Client: The target is an archaeal VapC9 PIN-like domain-containing protein, or possibly one domain of it: MSCKIMLDTNFLVAPFQLSIDLFEEIDRLYPVNKVYTLEDAVQEAKSIEEGRYKALIEKLIETQDIKVLETEKETDSSRKVEKEEEVDDLLVNICDEFIIATNDRQLKERLVKQGAEVLFIRSGDHLEAINRNEL

The starting antibody Fv is: VH: QVQLVQSGAEVKKPGASVKVSCKASGYISTNSRINWVRQAPRQGLEWMGMIYLSGGTTRYAQKFKDRVTMTRDTSTSTVYMELSSLRSEDTAVYYCARNNDEPYGQRFYYWGQGTLVTVSS VL: DIVMTQTPLSLSVTPGQPASISCRSSESLVFFNGNNYLYWYLHKPGQPPQLLIYLGSNRVSGVPDRFSGSGSGTDFTLKISRVEAEDVGVYYCMQGLIFPDTFGGGTKVEIK

Co-folded model of the target and the binder:
Amino acid sequence: MSCKIMLDTNFLVAPFQLSIDLFEEIDRLYPVNKVYTLEDAVQEAKSIEEGRYKALIEKLIETQDIKVLETEKETDSSRKVEKEEEVDDLLVNICDEFIIATNDRQLKERLVKQGAEVLFIRSGDHLEAINRNEL
Amino acid sequence: QVQLVQSGAEVKKPGASVKVSCKASGYISTNSRINWVRQAPRQGLEWMGMIYLSGGTTRYAQKFKDRVTMTRDTSTSTVYMELSSLRSEDTAVYYCARNNDEPYGQRFYYWGQGTLVTVSS
Amino acid sequence: DIVMTQTPLSLSVTPGQPASISCRSSESLVFFNGNNYLYWYLHKPGQPPQLLIYLGSNRVSGVPDRFSGSGSGTDFTLKISRVEAEDVGVYYCMQGLIFPDTFGGGTKVEIK
Repeated sequence: MSCKIMLDTNFLVAPFQLSIDLFEEIDRLYPVNKVYTLEDAVQEAKSIEEGRYKALIEKLIETQDIKVLETEKETDSSRKVEKEEEVDDLLVNICDEFIIATNDRQLKERLVKQGAEVLFIRSGDHLEAINRNEL
Repeated sequence: QVQLVQSGAEVKKPGASVKVSCKASGYISTNSRINWVRQAPRQGLEWMGMIYLSGGTTRYAQKFKDRVTMTRDTSTSTVYMELSSLRSEDTAVYYCARNNDEPYGQRFYYWGQGTLVTVSS
Repeated sequence: DIVMTQTPLSLSVTPGQPASISCRSSESLVFFNGNNYLYWYLHKPGQPPQLLIYLGSNRVSGVPDRFSGSGSGTDFTLKISRVEAEDVGVYYCMQGLIFPDTFGGGTKVEIK
């Protein structure tokens, strides 16, 4: 089927902060793809730089047909978790089924340790993949 | 303990705006979302959008994005839904709704009592 | 948007008899954690909607055990093993996996 790509918070703002054509790069690496993000990542991205990108992020989601998942990690209720940790933990939990797009060094290290395919921005202008599985 | 109390019924002319309030009592978590759902006569339930209480960011259903504005007042634990450019098709009962925090996954567990908005000439 | 299709549109039931309501989604609602992000609500006249079943099959605390939800992926069923007068109203399914949240068209349940 198509490759499922999960964008983290910073990938949602990257088209507006960097000179990358993010979706052209995704299409170059994964010609048959579906792009996803988490609702919590959208909320976090909309808060970046005091909301500078709010309207642009909504337009990006619409024009690129980004599927927004409204799920949270199912955790032991006895543990309090900060919202940022919840998103990272969820991304690690789903990395068997999704290619995770992130430049966060700590998250990448966790994902790579699990053998996950990770997509990241190199030099501010193109994408590379770690552990890429070829079809 | 958690209760959502909405403002009273309103009658509006086409082209006007309406602003419905939803006051939350009881505990408020930093991750609380307030959702707005409406039901027009002889129609089903329709989700309109949501607002996050901690940061005030919003997400709107595509159908309403150009006409709806959701805001919050954290000092009174109140959110507002404003719908502009009203049409007769906007005649509906408008509900605010909130998820339960525990257990996981209980979507729209708490509901306001509903606010009837009638749009007629 | 995910389209939610409910059948039947209405249902007349003799008290004490079972009822079954079908809900079908245009896309799969099962997530990799095993949960189906499918919800059932009862909307009684003069009251706000009430959540009955969450994540496909879990009953909300205080909901009678005559209500059960089942199904996975795209096909879901709400069953009422013995319909009572208090069960009258319109039942809605809803998906909460992919933004925006979307409801089925509703199934009106009446007592004969």

Where do they meet?

Consultant: On a largely acidic surface. The heavy chain faces helical target residues Glu39, Gln43, Lys46, Glu58 and Glu62. The light chain lies along target strand residues Val68 and Leu69, reaching a hydrophobic patch around Leu90 and Ile94. Both meet the target loop beginning at Glu70. Numbering is sequential along each chain. All structures and outcomes here come from computation, not experiment.

Client: What does light I98D do to the starting baseline?

Consultant: It ranks far lower. Light Ile98, in CDR-L3, only grazes target Val68 and Leu69, yet with aspartate the antibody has no reliable predicted placement. A charge is probably costly beside these nonpolar residues, especially a negative one near so many glutamates.

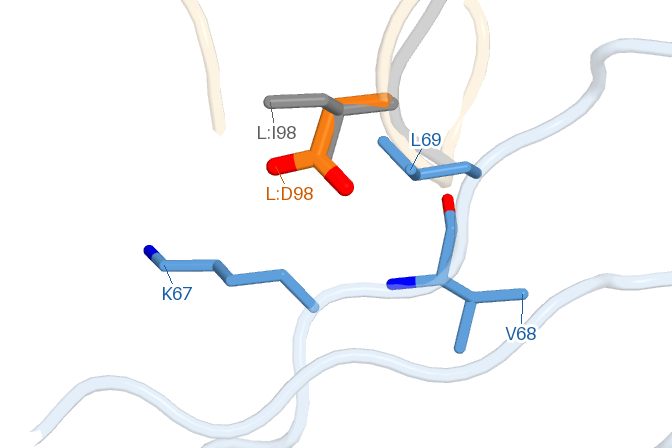
Light I98D overlaid on the baseline pose, with the old side chain gray, the new one orange, and target Lys67, Val68 and Leu69 blue. Here and below, any dashes link polar atoms that lie close in one sampled model; the text goes by what most predictions agree on, which may be fewer bonds.

Client: And heavy Y52S with heavy Y104Q?

Consultant: That candidate also ranks far lower. Heavy Tyr52 hydrogen-bonds to target Glu39 and rests against Gln43, while heavy Tyr104 lies on target Glu72 and Glu74. Without the rings, the pose is uncertain. Losing their broad surfaces may be why, though neither swap can be blamed individually.

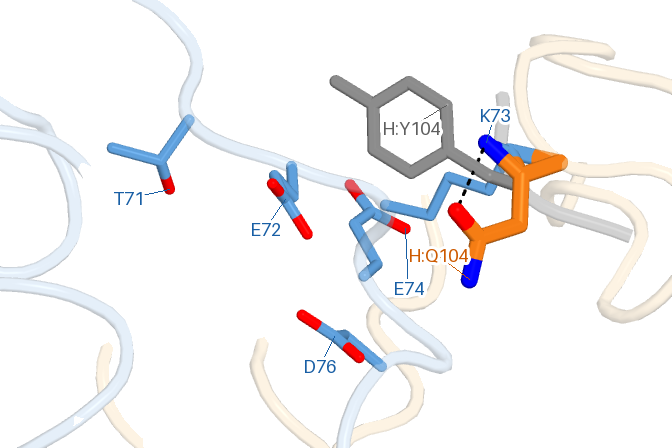
Heavy Y104Q beside target Thr71, Glu72, Lys73 and Glu74.

Client: How about light F99Y and light D101Y?

Consultant: Far lower than the baseline. Light Phe99 shares a backbone hydrogen bond with target Val68 and contacts Glu70, which light Asp101 approaches with a like charge. Removing that charge sounds helpful, but no convincing complex emerges. Two tyrosines might crowd this part of CDR-L3.

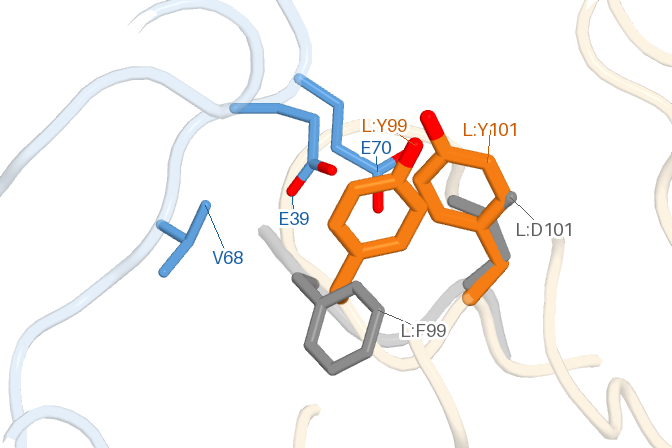
Light F99Y and D101Y overlaid on the baseline pose, with target Glu39, Val68 and Glu70.

Client: What if light F99Y is paired with heavy N99D?

Consultant: Again the candidate ranks much lower, with no dependable pose. Heavy Asn99 has no stable target contact, but aspartate adds negative charge to a binder facing acids. The hydroxyl at light 99 might also fit poorly by target Val68 and Glu70. Light F99Y never appears alone, so its role stays unproven.

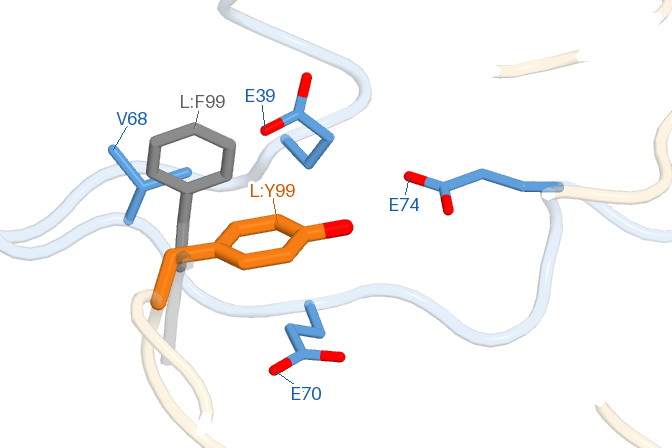
Light F99Y with target Glu39, Val68, Glu70 and Glu74.

Client: Where does light F32M with light D101S land?

Consultant: Far lower. Methionine replaces the light Phe32 ring that leans on target Glu97, and serine removes the charge near target Glu70. The new contacts cannot be placed reliably, but any relief of repulsion is apparently too little to carry the pair.

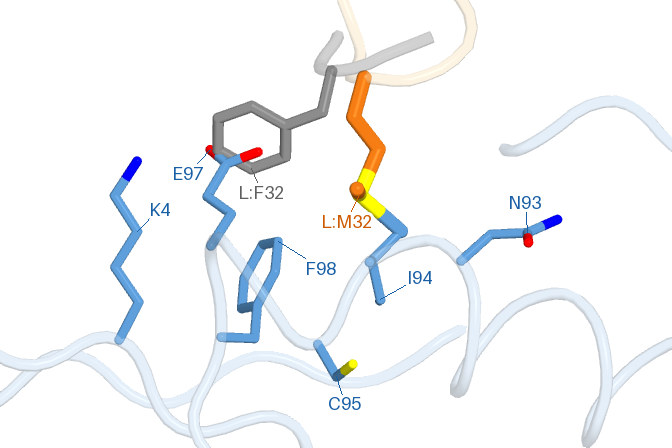
Light F32M near target Asn93, Ile94, Glu97 and Phe98.

Client: What about light Y37R and light D101R?

Consultant: They rank far lower, leaving the start as the baseline. Light Tyr37 sits against target Thr71, and light Asp101 near target Glu70. Arginines look complementary to this acidic loop, yet the predicted pose is unreliable. Perhaps two long, charged side chains cannot both fit.

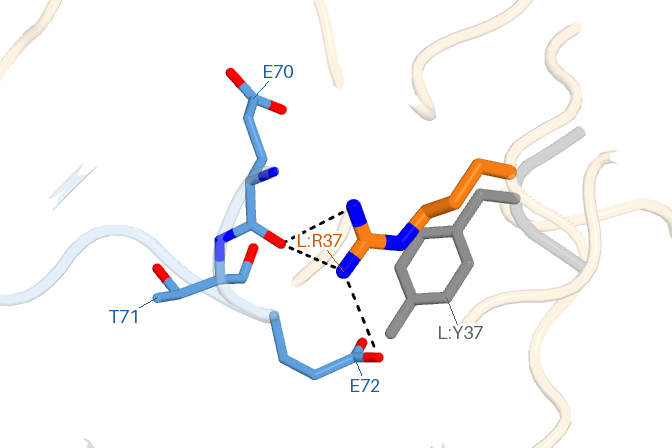
Light Y37R beside target Glu70, Thr71 and Glu72.

Client: And light N33R with light Y37H?

Consultant: This candidate ranks higher, and both swaps enter the baseline. Light Asn33 has no consistent partner, whereas arginine brushes target Glu74 and Asn93. Light His37 gives up the tyrosine's contact with target Thr71, and heavy Arg107 loses a hydrogen bond to the target's Glu70 backbone. These contacts don't explain the gain, although positive charge near the acidic loop may contribute.

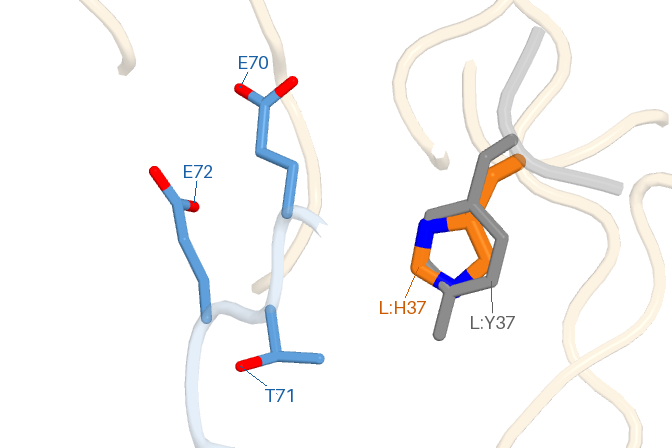
Light Y37H beside target Glu70, Thr71 and Glu72.

Client: From there, what do heavy R107K and light E27R do?

Consultant: They send the ranking far lower. In the baseline, heavy Arg107 forms salt bridges with target Glu70 and Glu72, while light Glu27 just reaches target Tyr36 and Lys67. The candidate has no trustworthy placement. Lysine may span two carboxylates less well than arginine's broad guanidinium, or light Arg27 may repel target Lys67.

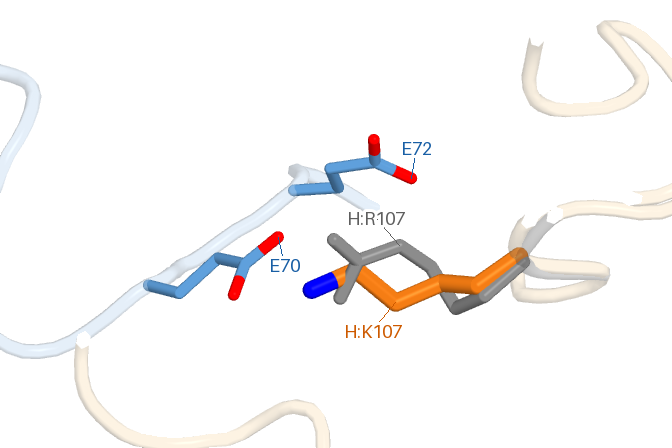
Heavy R107K overlaid on the baseline pose, with target Glu70 and Glu72.

Client: How do light F31W and light F32Y fare?

Consultant: They rank lower. Light Trp31 keeps phenylalanine's contacts with target Leu69, Ile94 and Phe98, while light Tyr32 retains target Leu90 but loses Asn93. Farther away, heavy Lys65 gains packing against target Glu62, but heavy Thr58 loses its backbone hydrogen bond to target Lys46, and heavy Arg107 its packing against target Glu70. The larger side chains may shift the whole antibody.

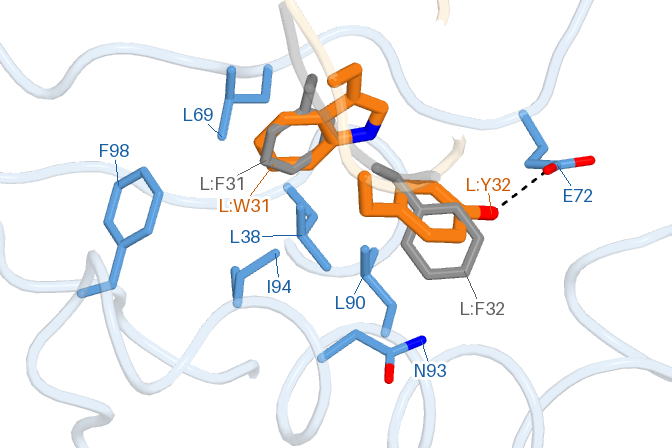
Light F31W and F32Y with target Leu69, Leu90, Asn93, Ile94 and Phe98.

Client: And light F32D with light D101E?

Consultant: Lower than the baseline. Light Phe32 covers target Leu90 and Asn93, whereas aspartate only skims Leu90. Light Glu101 keeps a like charge near target Glu70. Light Phe99 picks up contact with target Leu69, but trading a ring for an acid beside leucine plausibly costs more.

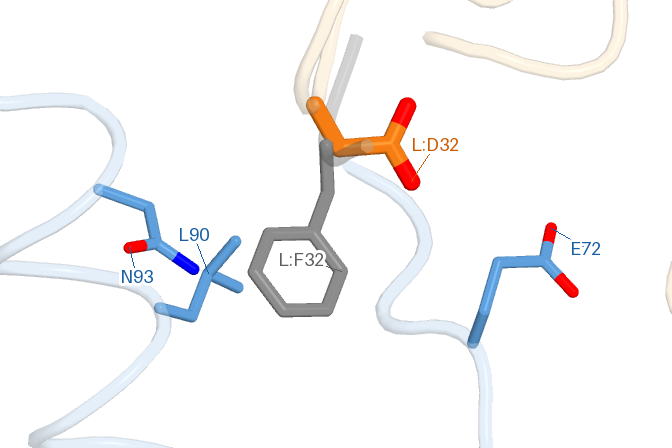
Light F32D with target Glu72, Leu90 and Asn93.

Client: What about heavy G55N with light R33K?

Consultant: That pair ranks higher and becomes the baseline. Where light Arg33 makes only glancing contact, lysine settles against target Glu74 in a salt bridge. Light Asp101 is no longer close to target Glu70, though heavy Arg107 loses its bridge to target Glu72. Heavy 55 has no lasting contact as either residue. The new bridge is a plausible cause, but an indirect effect of heavy Asn55 remains possible.

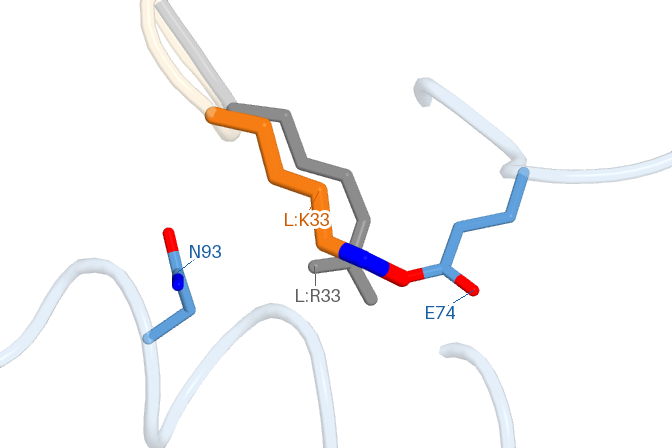
Light R33K with target Glu74 and Asn93.

Client: What does heavy T57N do alone?

Consultant: It ranks higher, so it joins the baseline. Heavy Thr57, in CDR-H2, hydrogen-bonds to target Gln43. Asparagine keeps that partner and adds target Lys54. Its amide reaches farther and has separate donor and acceptor groups, which probably lets it serve both.

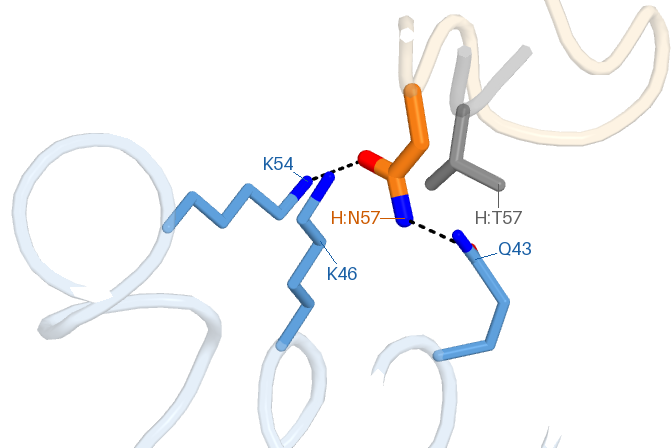
Heavy T57N with target Gln43, Lys46 and Lys54.

Client: And heavy R59K?

Consultant: This one ranks far lower. Heavy Arg59 forms salt bridges with target Glu39 and Glu58 and presses against Val68, despite the like charge of target Lys46 nearby. Lysine scarcely reaches target Glu58 and Ile61. Heavy Arg33 gains a bridge to target Glu39, but heavy Thr58 loses its hydrogen bond, heavy Lys65 and Arg107 lose packing, and light Asp101 again nears target Glu70. Since the charge is unchanged, arginine's reach and forked shape seem to be what matter.

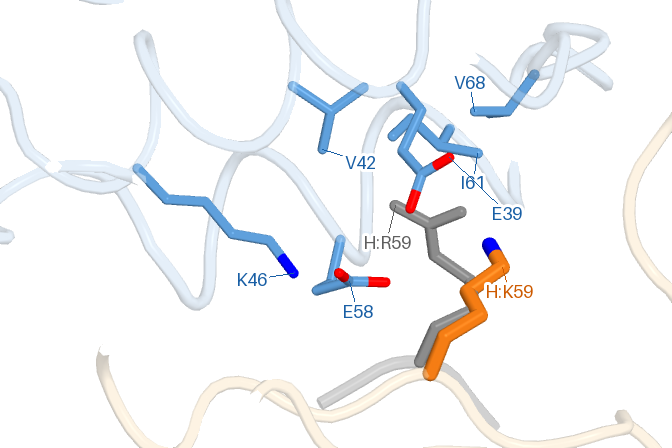
Heavy R59K with target Glu39, Lys46, Glu58, Ile61 and Val68.

Client: How does light F99S compare?

Consultant: It ranks about level, and the baseline keeps phenylalanine. Serine loses the ring's packing against target Glu39, Val68 and Glu70, and light His37 loses a hydrogen bond it makes to target Glu72 in this baseline. The backbone hydrogen bond to target Val68 survives, suggesting that the main chain matters more here than the ring.

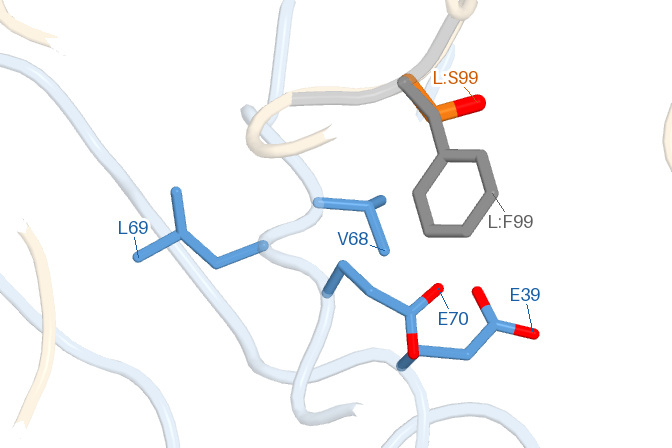
Light F99S with target Glu39, Val68, Leu69 and Glu70.

Client: Which design is best overall?

Consultant: The one carrying heavy G55N and T57N with light N33K and Y37H. It ranks far higher than the start, and its interface is confidently predicted: VH: QVQLVQSGAEVKKPGASVKVSCKASGYISTNSRINWVRQAPRQGLEWMGMIYLSNGNTRYAQKFKDRVTMTRDTSTSTVYMELSSLRSEDTAVYYCARNNDEPYGQRFYYWGQGTLVTVSS VL: DIVMTQTPLSLSVTPGQPASISCRSSESLVFFKGNNHLYWYLHKPGQPPQLLIYLGSNRVSGVPDRFSGSGSGTDFTLKISRVEAEDVGVYYCMQGLIFPDTFGGGTKVEIK

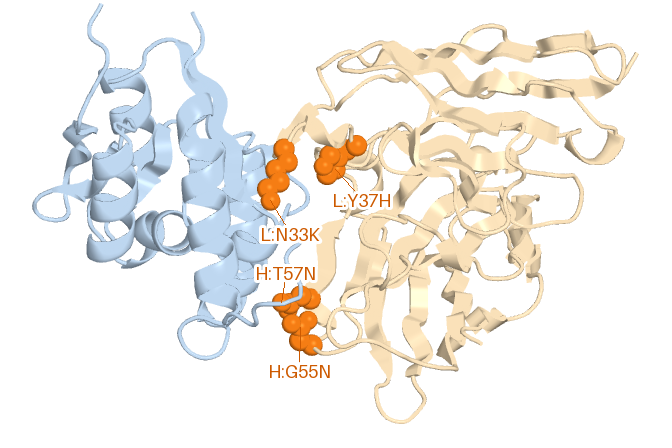
The final complex, with the target pale blue, the antibody pale orange, and side chains that differ from the start as orange spheres.

Client: So what does this target want from a binder?

Consultant: The predictions favor arginine at heavy 59, between target Glu39 and Glu58, and asparagine at heavy 57, linking target Gln43 and Lys54. Single swaps support both. The best design also pairs heavy Tyr52 with target Glu39, heavy Gln62 and Lys65 with target Glu62, heavy Arg33 and Arg107 with target Glu70, and light Asn35 and His37 with target Glu72. Lysine at light 33 may help, though its salt bridge is not among the final contacts.

For the hydrophobic patch around target Leu69, Leu90 and Ile94, they favor light Phe31, Phe32 and Ile98. Light 97 and 99 supply backbone hydrogen bonds to target Glu70 and Val68, and light 99 tolerates serine.

They disfavor aspartate at light 98 and lysine at heavy 59. Paired swaps argue more tentatively against stripping the heavy tyrosines, replacing the CDR-L1 phenylalanines or adding bulk at light 101. Positive charge appears useful on this acidic target mainly where the side chain's shape also fits.